Q: What chemical problem does this site pose?

A: The target, an endonuclease domain-containing protein from an unclassified Mesoflavibacter, presents helices and loops where exposed hydrophobic side chains lie among polar and charged ones. A nanobody must cover the former without stranding the latter away from water. All structures and outcomes here are computed predictions, not measurements.

Q: Here are the sequences, each numbered sequentially along its chain, without antibody-specific numbering.

Target: MYRKRIHSKTELKGLRAELRQSLTPAEAFLWSHLKAKQFHDLRFNRQHSIGYYIVDFYCAKLKLIIELDGEVHNNAVQAEKDQLRTNYLNSLGYTVIRFENKMVFDNLTSVFRSLEEYIS

Starting nanobody: QVQLQESGGGLVQPGGSLRLSCSASGSISGMFSMGWYRQALGKQRELVANILSSGSTSYIDSVKGRFTISRDNAKNMVYLQMNSLKPEDTAVYFCNAFVLNAENPDLSELYWGQGTQVTVSS

Folding the sequences together gives this model.
């Protein structure tokens, strides 16, 4: 039995399809560099379901989640939601790394160096 | 299908200059971004400079003030002017284009040139 805030399996499939149609330019750009094991022979998935949430990018081998954010928000409600999301994903054993969309275009090398810290 | 062709690489002494050129088989005015990447022997390919369709440019710290990226939409060309070259700049340089598909972002594509060697001899 799922809670109201928990997506059913069918809802998650529909939402993933809808999210594919609305990807940001930054998400599309980062994906073009990660797909097909281009980055350290690691398999990434995008728009992937993990528990209650759909995450931007996910690497199972590293238990690493990558999230792209458009802007820093000074919104206490949004900050609380982000923390609840992170706490939940952490409790499942995942590490969450967030980057601003601007960083992906401006300093992709720094994005990759941050990810490399999780490659043993 | 977009094909990219680099030219202008070569051997240069430290402190020298080179200008890399990249020609595209299609119009670059519709490309969301174009960039120059480099790969030194035994290292990962890294973004060096990027230019967006808006005209906004960005550079990694190690080349700021020395390298300038530009694009000429009428000629379908992107350039990398490299001044004050250092041995650390020795690498194969690749032109790159990112074509965003606004109607279906999953169809967005990244295109690469074949690369051109830049060697800065000490």
């Amino acid at each position: 039995m799922y809670r109201k805030r928990i997506h059913s399996k069918t809802e998650l499939k529909g939402l993933r399809a809808e999210l594919r149609q609305s990807l940001t330019p930054a998400e599309a750009f980062l994906w073009s560099h990660l797909k097909a094991k281009q980055f350290h022979d690691l398999r990434f998935n995008r728009q992937h379901s993990i528990g209650y949430y759909i995450v931007d990018f996910y690497c199972a081998k590293l238990k690493l989640i990558i999230e792209l954010d458009g802007e820093v928000h000074n919104n206490a409600v949004q900050a609380e939601k982000d923390q609840l999301r992170t706490n939940y994903l952490n409790s499942l054993g995942y590490t969450v790394i967030r980057f601003e969309n601007k960083m992906v275009f401006d300093n992709l090398t720094s994005v990759f160096r941050s990810l490399e810290e999780y490659i043993s | 299908q977009v094909q990219l062709q680099e030219s202008g690489g070569g051997l240069v002494q430290p402190g020298g200059s080179l200008r890399l050129s990249c020609s595209a088989s299609g119009s670059i005015s519709g490309m969301f971004s174009m960039g120059w990447y480099r790969q030194a022997l035994g290292k990962q390919r890294e973004l060096v400079a990027n230019i967006l369709s808006s005209g906004s440019t960005s550079y990694i710290d190690s080349v700021k003030g020395r390298f300038t990226i530009s694009r000429d939409n009428a000629k379908n060309m992107v350039y990398l002017q490299m001044n004050s070259l250092k041995p650390e700049d020795t690498a194969v340089y690749f032109c790159n284009a990112f074509v965003l598909n606004a109607e279906n972002p999953d169809l967005s594509e990244l295109y690469w040139g074949q690369g051109t060697q830049v060697t800065v001899s000490s």

The first candidate is M31->I in the binder's CDR1, where methionine has no steady target contact. How does it fare?

A: The calculation favors it, and it becomes the baseline. Isoleucine makes no steady contact either, so the interface does not explain the gain.

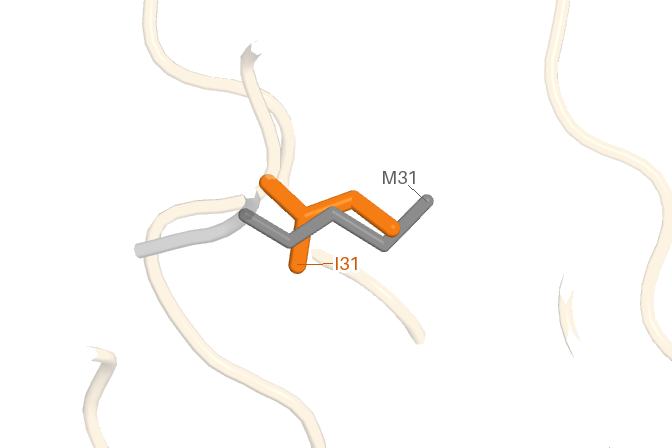
M31->I, with no target residue near enough to draw; close-ups show old side chains in gray, new ones in orange and target residues in blue. Throughout, dashed lines are the polar contacts of just the one model drawn; the text follows the consensus of the predictions, so the two can differ.

Q: Next come F98->L and D106->E in CDR3. F98 rests on target A28 and F29, while binder D106 has a salt bridge to target R46, a hydrogen bond to W31 and a backbone hydrogen bond to K35. What happens?

A: The pair is strongly disfavored, and no reliable pose emerges. Leucine may cover the helix less well, or the longer acid may misplace its charge; the effects cannot be separated.

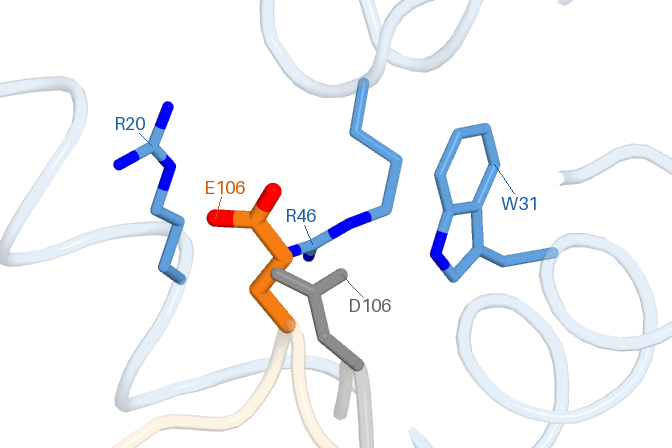
D106->E beside target R20, W31 and R46.

Q: What about F32->V in CDR1 with L110->Y in CDR3? F32 touches target P25 and F105, and L110 lies against F29, S32 and H33.

A: This is heavily disfavored too, with the binder's placement uncertain. Valine may be too short to reach, or tyrosine too bulky for the helix face.

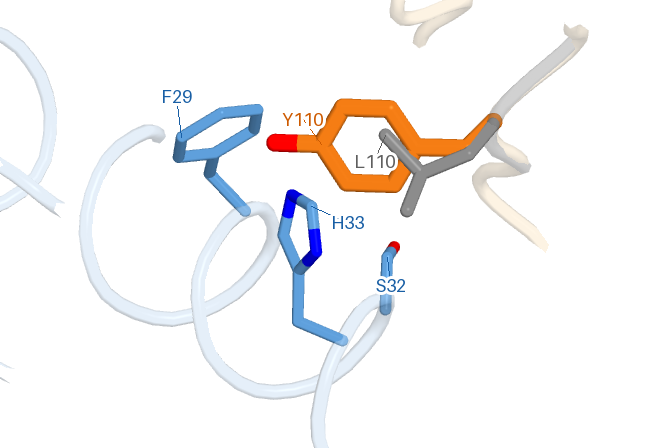
L110->Y, laid onto the earlier pose, with target F29, S32 and H33.

Q: And D106->Y alone, replacing the aspartate that bonds to target W31, K35 and R46?

A: The calculation has no real preference, so the baseline stays. Tyrosine lies against target R20, Q21, L23 and R46, and the pose shifts. Binder S33, Q44 and L47 gain contact with target F29, H40 and T109 respectively. Meanwhile F32 leaves target P25, and L47 and N50 lose hydrogen bonds. The salt bridge appears replaceable, perhaps because new packing offsets it.

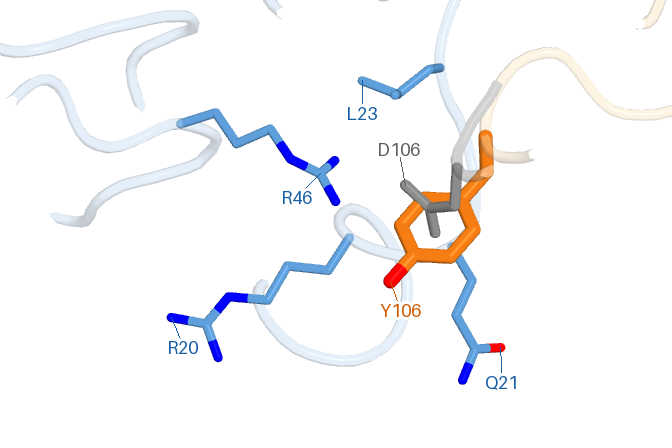
D106->Y near target R20, Q21, L23 and R46, with the old binder laid onto the new pose.

Q: Suppose that same aspartate gets D106->A, together with S56->I at a CDR2 position lacking steady contact?

A: That candidate is favored and becomes the baseline. Binder A106 touches target L23, and I56 meets the target's own D106. The pose shifts, with the same gains and losses elsewhere as for tyrosine, suggesting that removing the aspartate drives the move. Added nonpolar contact may explain the improvement, but neither substitution can take sole credit.

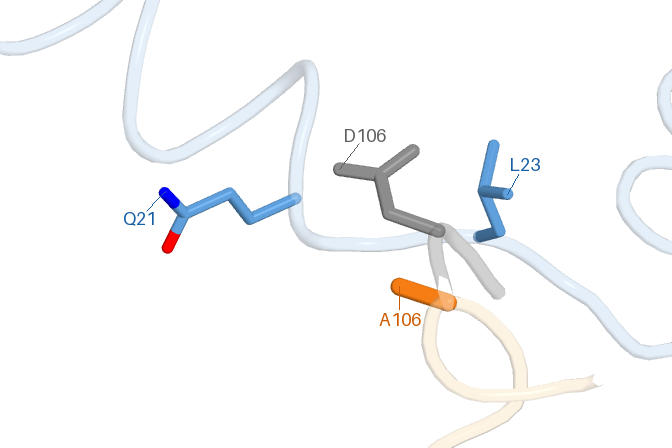
D106->A near target Q21 and L23, with the old binder laid onto the new pose.

Q: How about F98->L with P105->F in CDR3? F98 now covers target A28, F29 and S32, and P105 sits along L23, T24 and P25.

A: The calculation strongly disfavors it and finds no dependable pose. Both candidates containing F98->L behave this way, which suggests the ring matters, although replacing the loop's rigid proline with a bulky residue could also contribute.

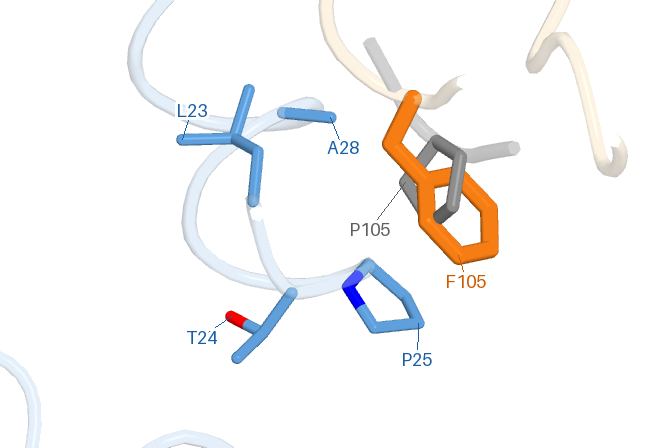
P105->F beside target L23, T24, P25 and A28.

Q: Take S58->H in CDR2 and E109->W in CDR3. The serine contacts target N107 and T109, and the glutamate only grazes K35. What is the result?

A: It is disfavored by a wide margin. Histidine hydrogen-bonds to the backbone of target F105 and L108 and touches N107 and L108, while tryptophan finds no steady partner. Binder F32 gains target F29 and Q44 trades H40 for D41, but S33 loses F29 and L47 loses L108. The larger residue at 58 may disturb the surrounding fit despite its new bonds.

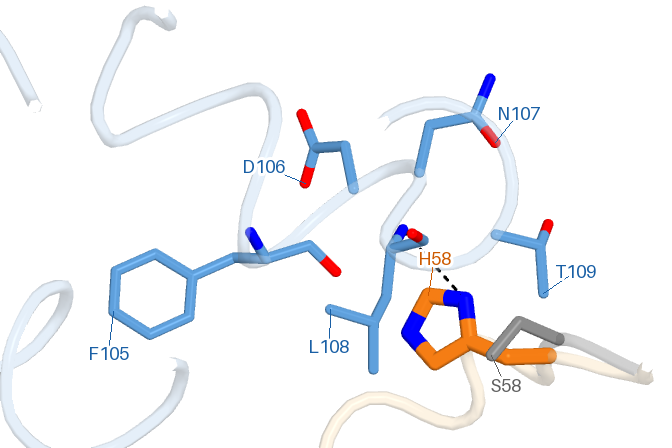
S58->H with target F105 through T109, the old binder laid onto the new pose.

Q: What of F32->M and P105->L, where F32 touches target F105 and the proline lines L23, T24 and P25?

A: They come out about level and are not kept. Methionine reaches target F29 as well as F105, and leucine retains proline's partners, though binder A106 loses L23. Neither ring seems essential, which adds to the suspicion about F98->L.

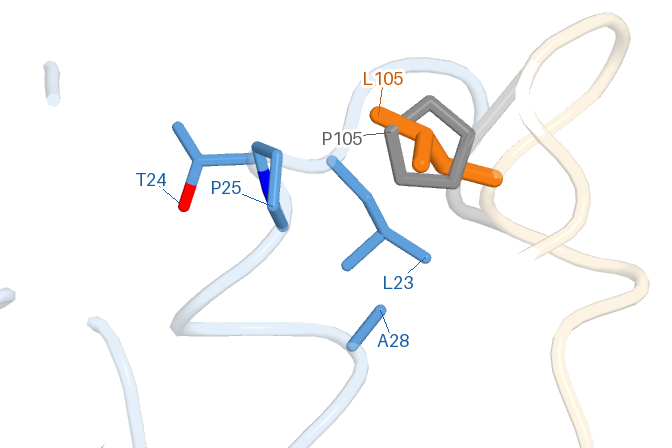
P105->L beside target L23, T24, P25 and A28.

Q: S33->T adds a methyl group to a CDR1 serine lying against target F29. What does that do?

A: The calculation disfavors it sharply. Threonine contacts target F105 instead, and the pose moves. Binder F32 regains target P25, and N50 and S58 hydrogen-bond to the backbone of F105. However, L47 loses target T109 and F112, and I56 loses D106. There is probably too little room for a branched side chain in the baseline pose.

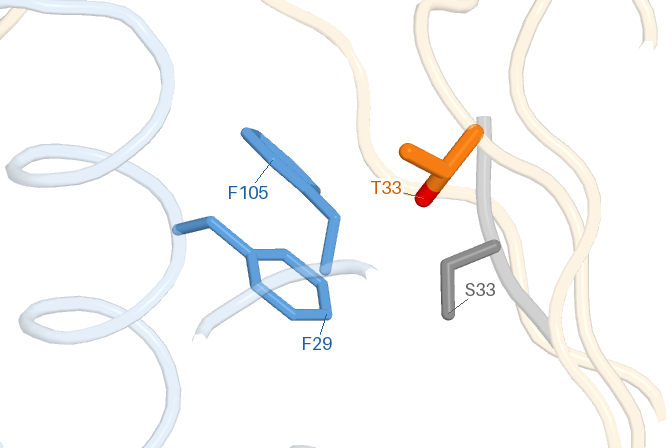
S33->T with target F29 and F105.

Q: Now consider S53->E and S58->D in CDR2. S53 has no steady contact, and S58 touches target N107 and T109.

A: This pair is favored by the calculation and carried forward as the baseline. E53 has no steady partner. D58 contacts target D106, N107 and T109, hydrogen-bonding to the backbone of L108 and T109 and to the T109 side chain, while binder Y59 loses a backbone bond to T109. A compact carboxylate suits backbone NH groups near the start of a helix, plausibly better than histidine does. Still, no candidate separates D58 from E53.

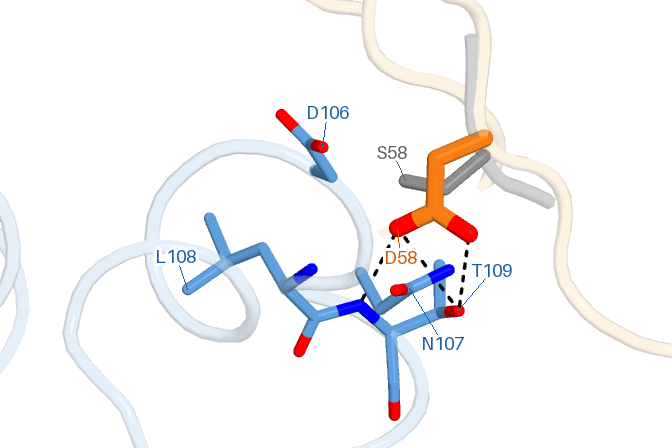
S58->D with target D106, N107, L108 and T109.

Q: In CDR3, L100 rests on target P25 and E103 has no steady contact. How do L100->M and E103->R compare?

A: They make little difference, and the baseline stands. Methionine keeps the P25 contact, probably as a similar nonpolar cover, and arginine finds no partner.

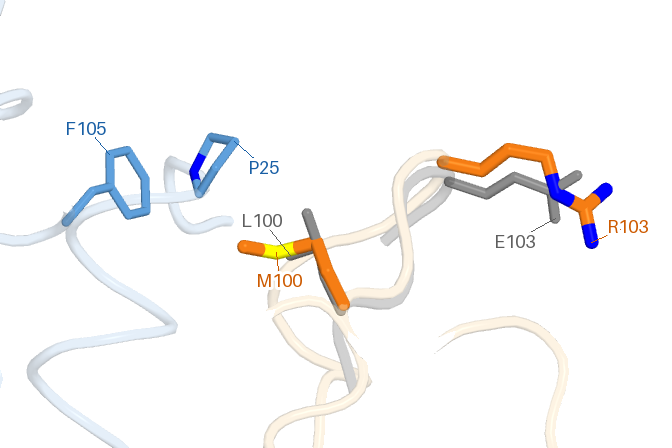
L100->M and E103->R, with target P25 and F105.

Q: And E103->R by itself, at that same noncontacting position?

A: It is neither favored nor disfavored, so it is dropped. Arginine again stays clear of the target, which likely explains why reversing the charge matters so little.

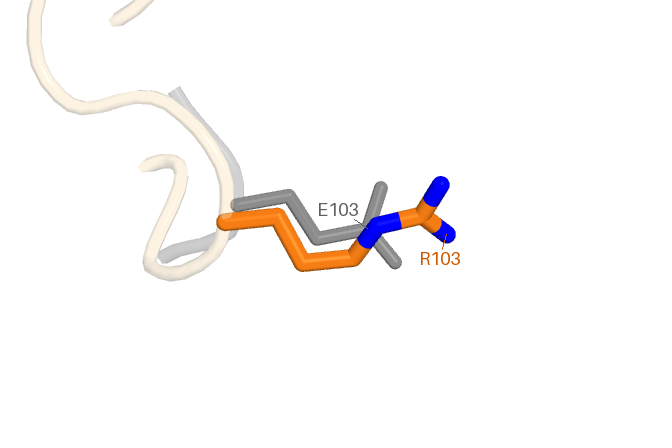
E103->R, with no target residue close enough to draw.

Q: What if L100->M, over target P25, is paired with A102->R, another CDR3 position without steady contact?

A: The result is much the same, and neither is adopted. M100 still meets P25, while R102 engages nothing steadily and presumably faces solvent.

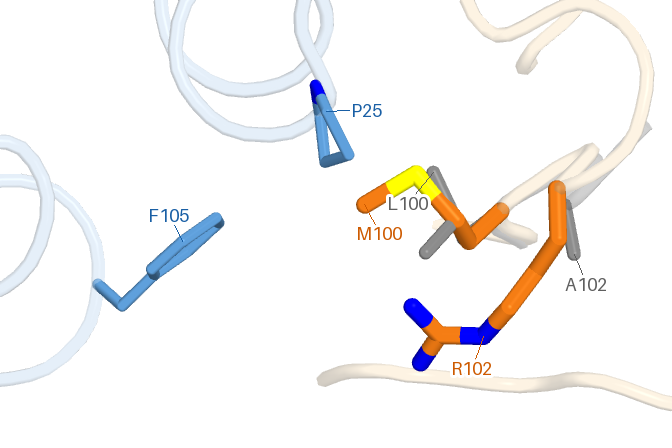
L100->M and A102->R, with target P25 and F105.

Q: How do I56->V and P105->S fare? The isoleucine touches target D106, and the proline L23, T24 and P25.

A: The calculation rates them roughly even with the baseline, which remains. Valine preserves the D106 contact, and serine keeps L23 and P25 but loses T24. Both positions appear to tolerate something smaller.

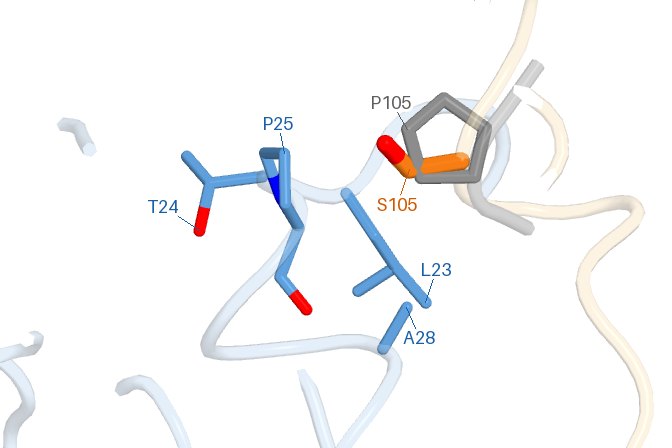
P105->S beside target L23, T24, P25 and A28.

Q: What about F32->Y with S108->T in CDR3? F32 lies against target F105, and S108 just brushes A28.

A: The pair is strongly disfavored, with no trustworthy pose. Tyrosine's hydroxyl may be unwelcome in a nonpolar spot, or threonine's methyl may crowd the loop; either could be responsible.

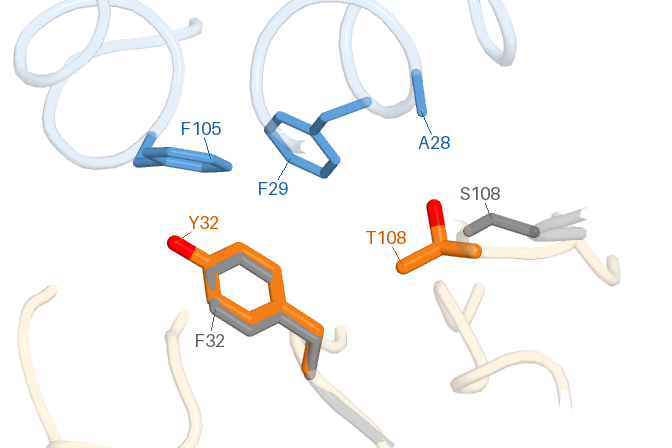
F32->Y and S108->T, laid onto the earlier pose, with target A28, F29 and F105.

Q: And F32->L, again opposite target F105, with E109->W, where glutamate now has no steady contact?

A: The calculation sees little change, and the baseline holds. Leucine keeps the F105 contact, tryptophan skims target K35, and binder Y37 gains packing against H33. Position 32 seems to accept nonpolar side chains with enough reach. Tryptophan's tolerance here also points toward S58->H as the earlier problem, though the baselines differ.

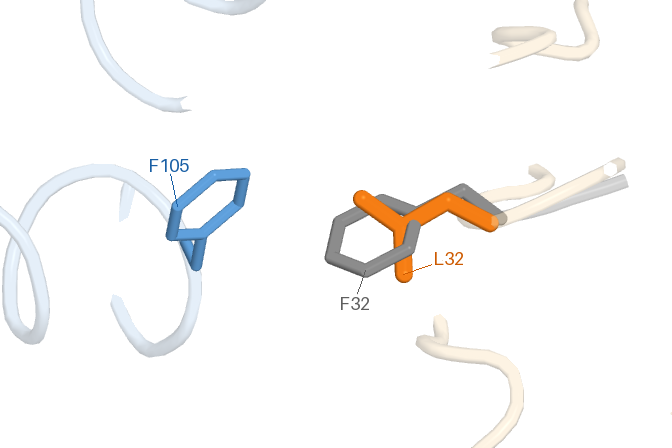
F32->L beside target F105.

Q: Which design is best overall?

A: The one carrying M31->I, S53->E, S56->I, S58->D and D106->A. It is strongly favored over the start, and its predicted interface is confident.

Final nanobody: QVQLQESGGGLVQPGGSLRLSCSASGSISGIFSMGWYRQALGKQRELVANILESGITDYIDSVKGRFTISRDNAKNMVYLQMNSLKPEDTAVYFCNAFVLNAENPALSELYWGQGTQVTVSS

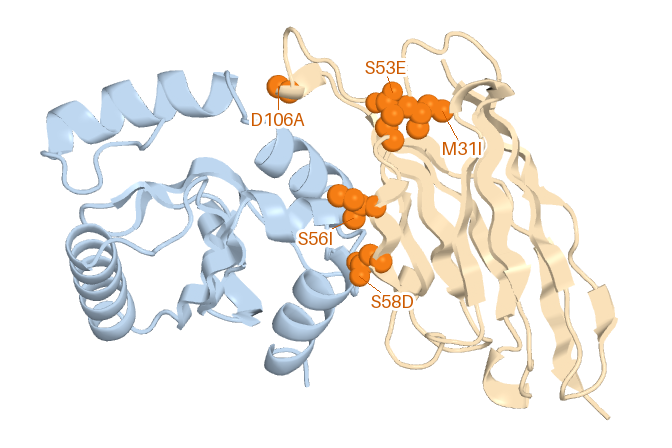
The final complex, with the target pale blue, the binder pale orange and side chains that differ from the start as orange spheres.

Q: So what does this target want from a binder?

A: The predictions favor nonpolar cover over the helix spanning target P25 to H33, supplied by binder F98, L100 and L110, with a small serine at 33 against F29. Target F105 takes binder L52 and a phenylalanine, leucine or methionine at 32. Near target L108 and T109, the favored design has a compact hydrogen-bond acceptor, D58, with isoleucine or valine at 56 nearby. Binder 106 can be a simple alanine against target L23, with no salt bridge needed.

The framework contributes too, although no substitution probes it. Binder L47 covers target L108, T109 and F112, Y37 hydrogen-bonds to H33, and D61 pairs with R113.

The clearest thing to avoid is threonine at binder 33. Leucine at 98 and histidine at 58 are likely liabilities. Valine or tyrosine at 32, phenylalanine at 105, glutamate at 106, threonine at 108 and tyrosine at 110 warrant caution, but appear only in disfavored pairs. Arginine at 102 or 103 brings no predicted gain.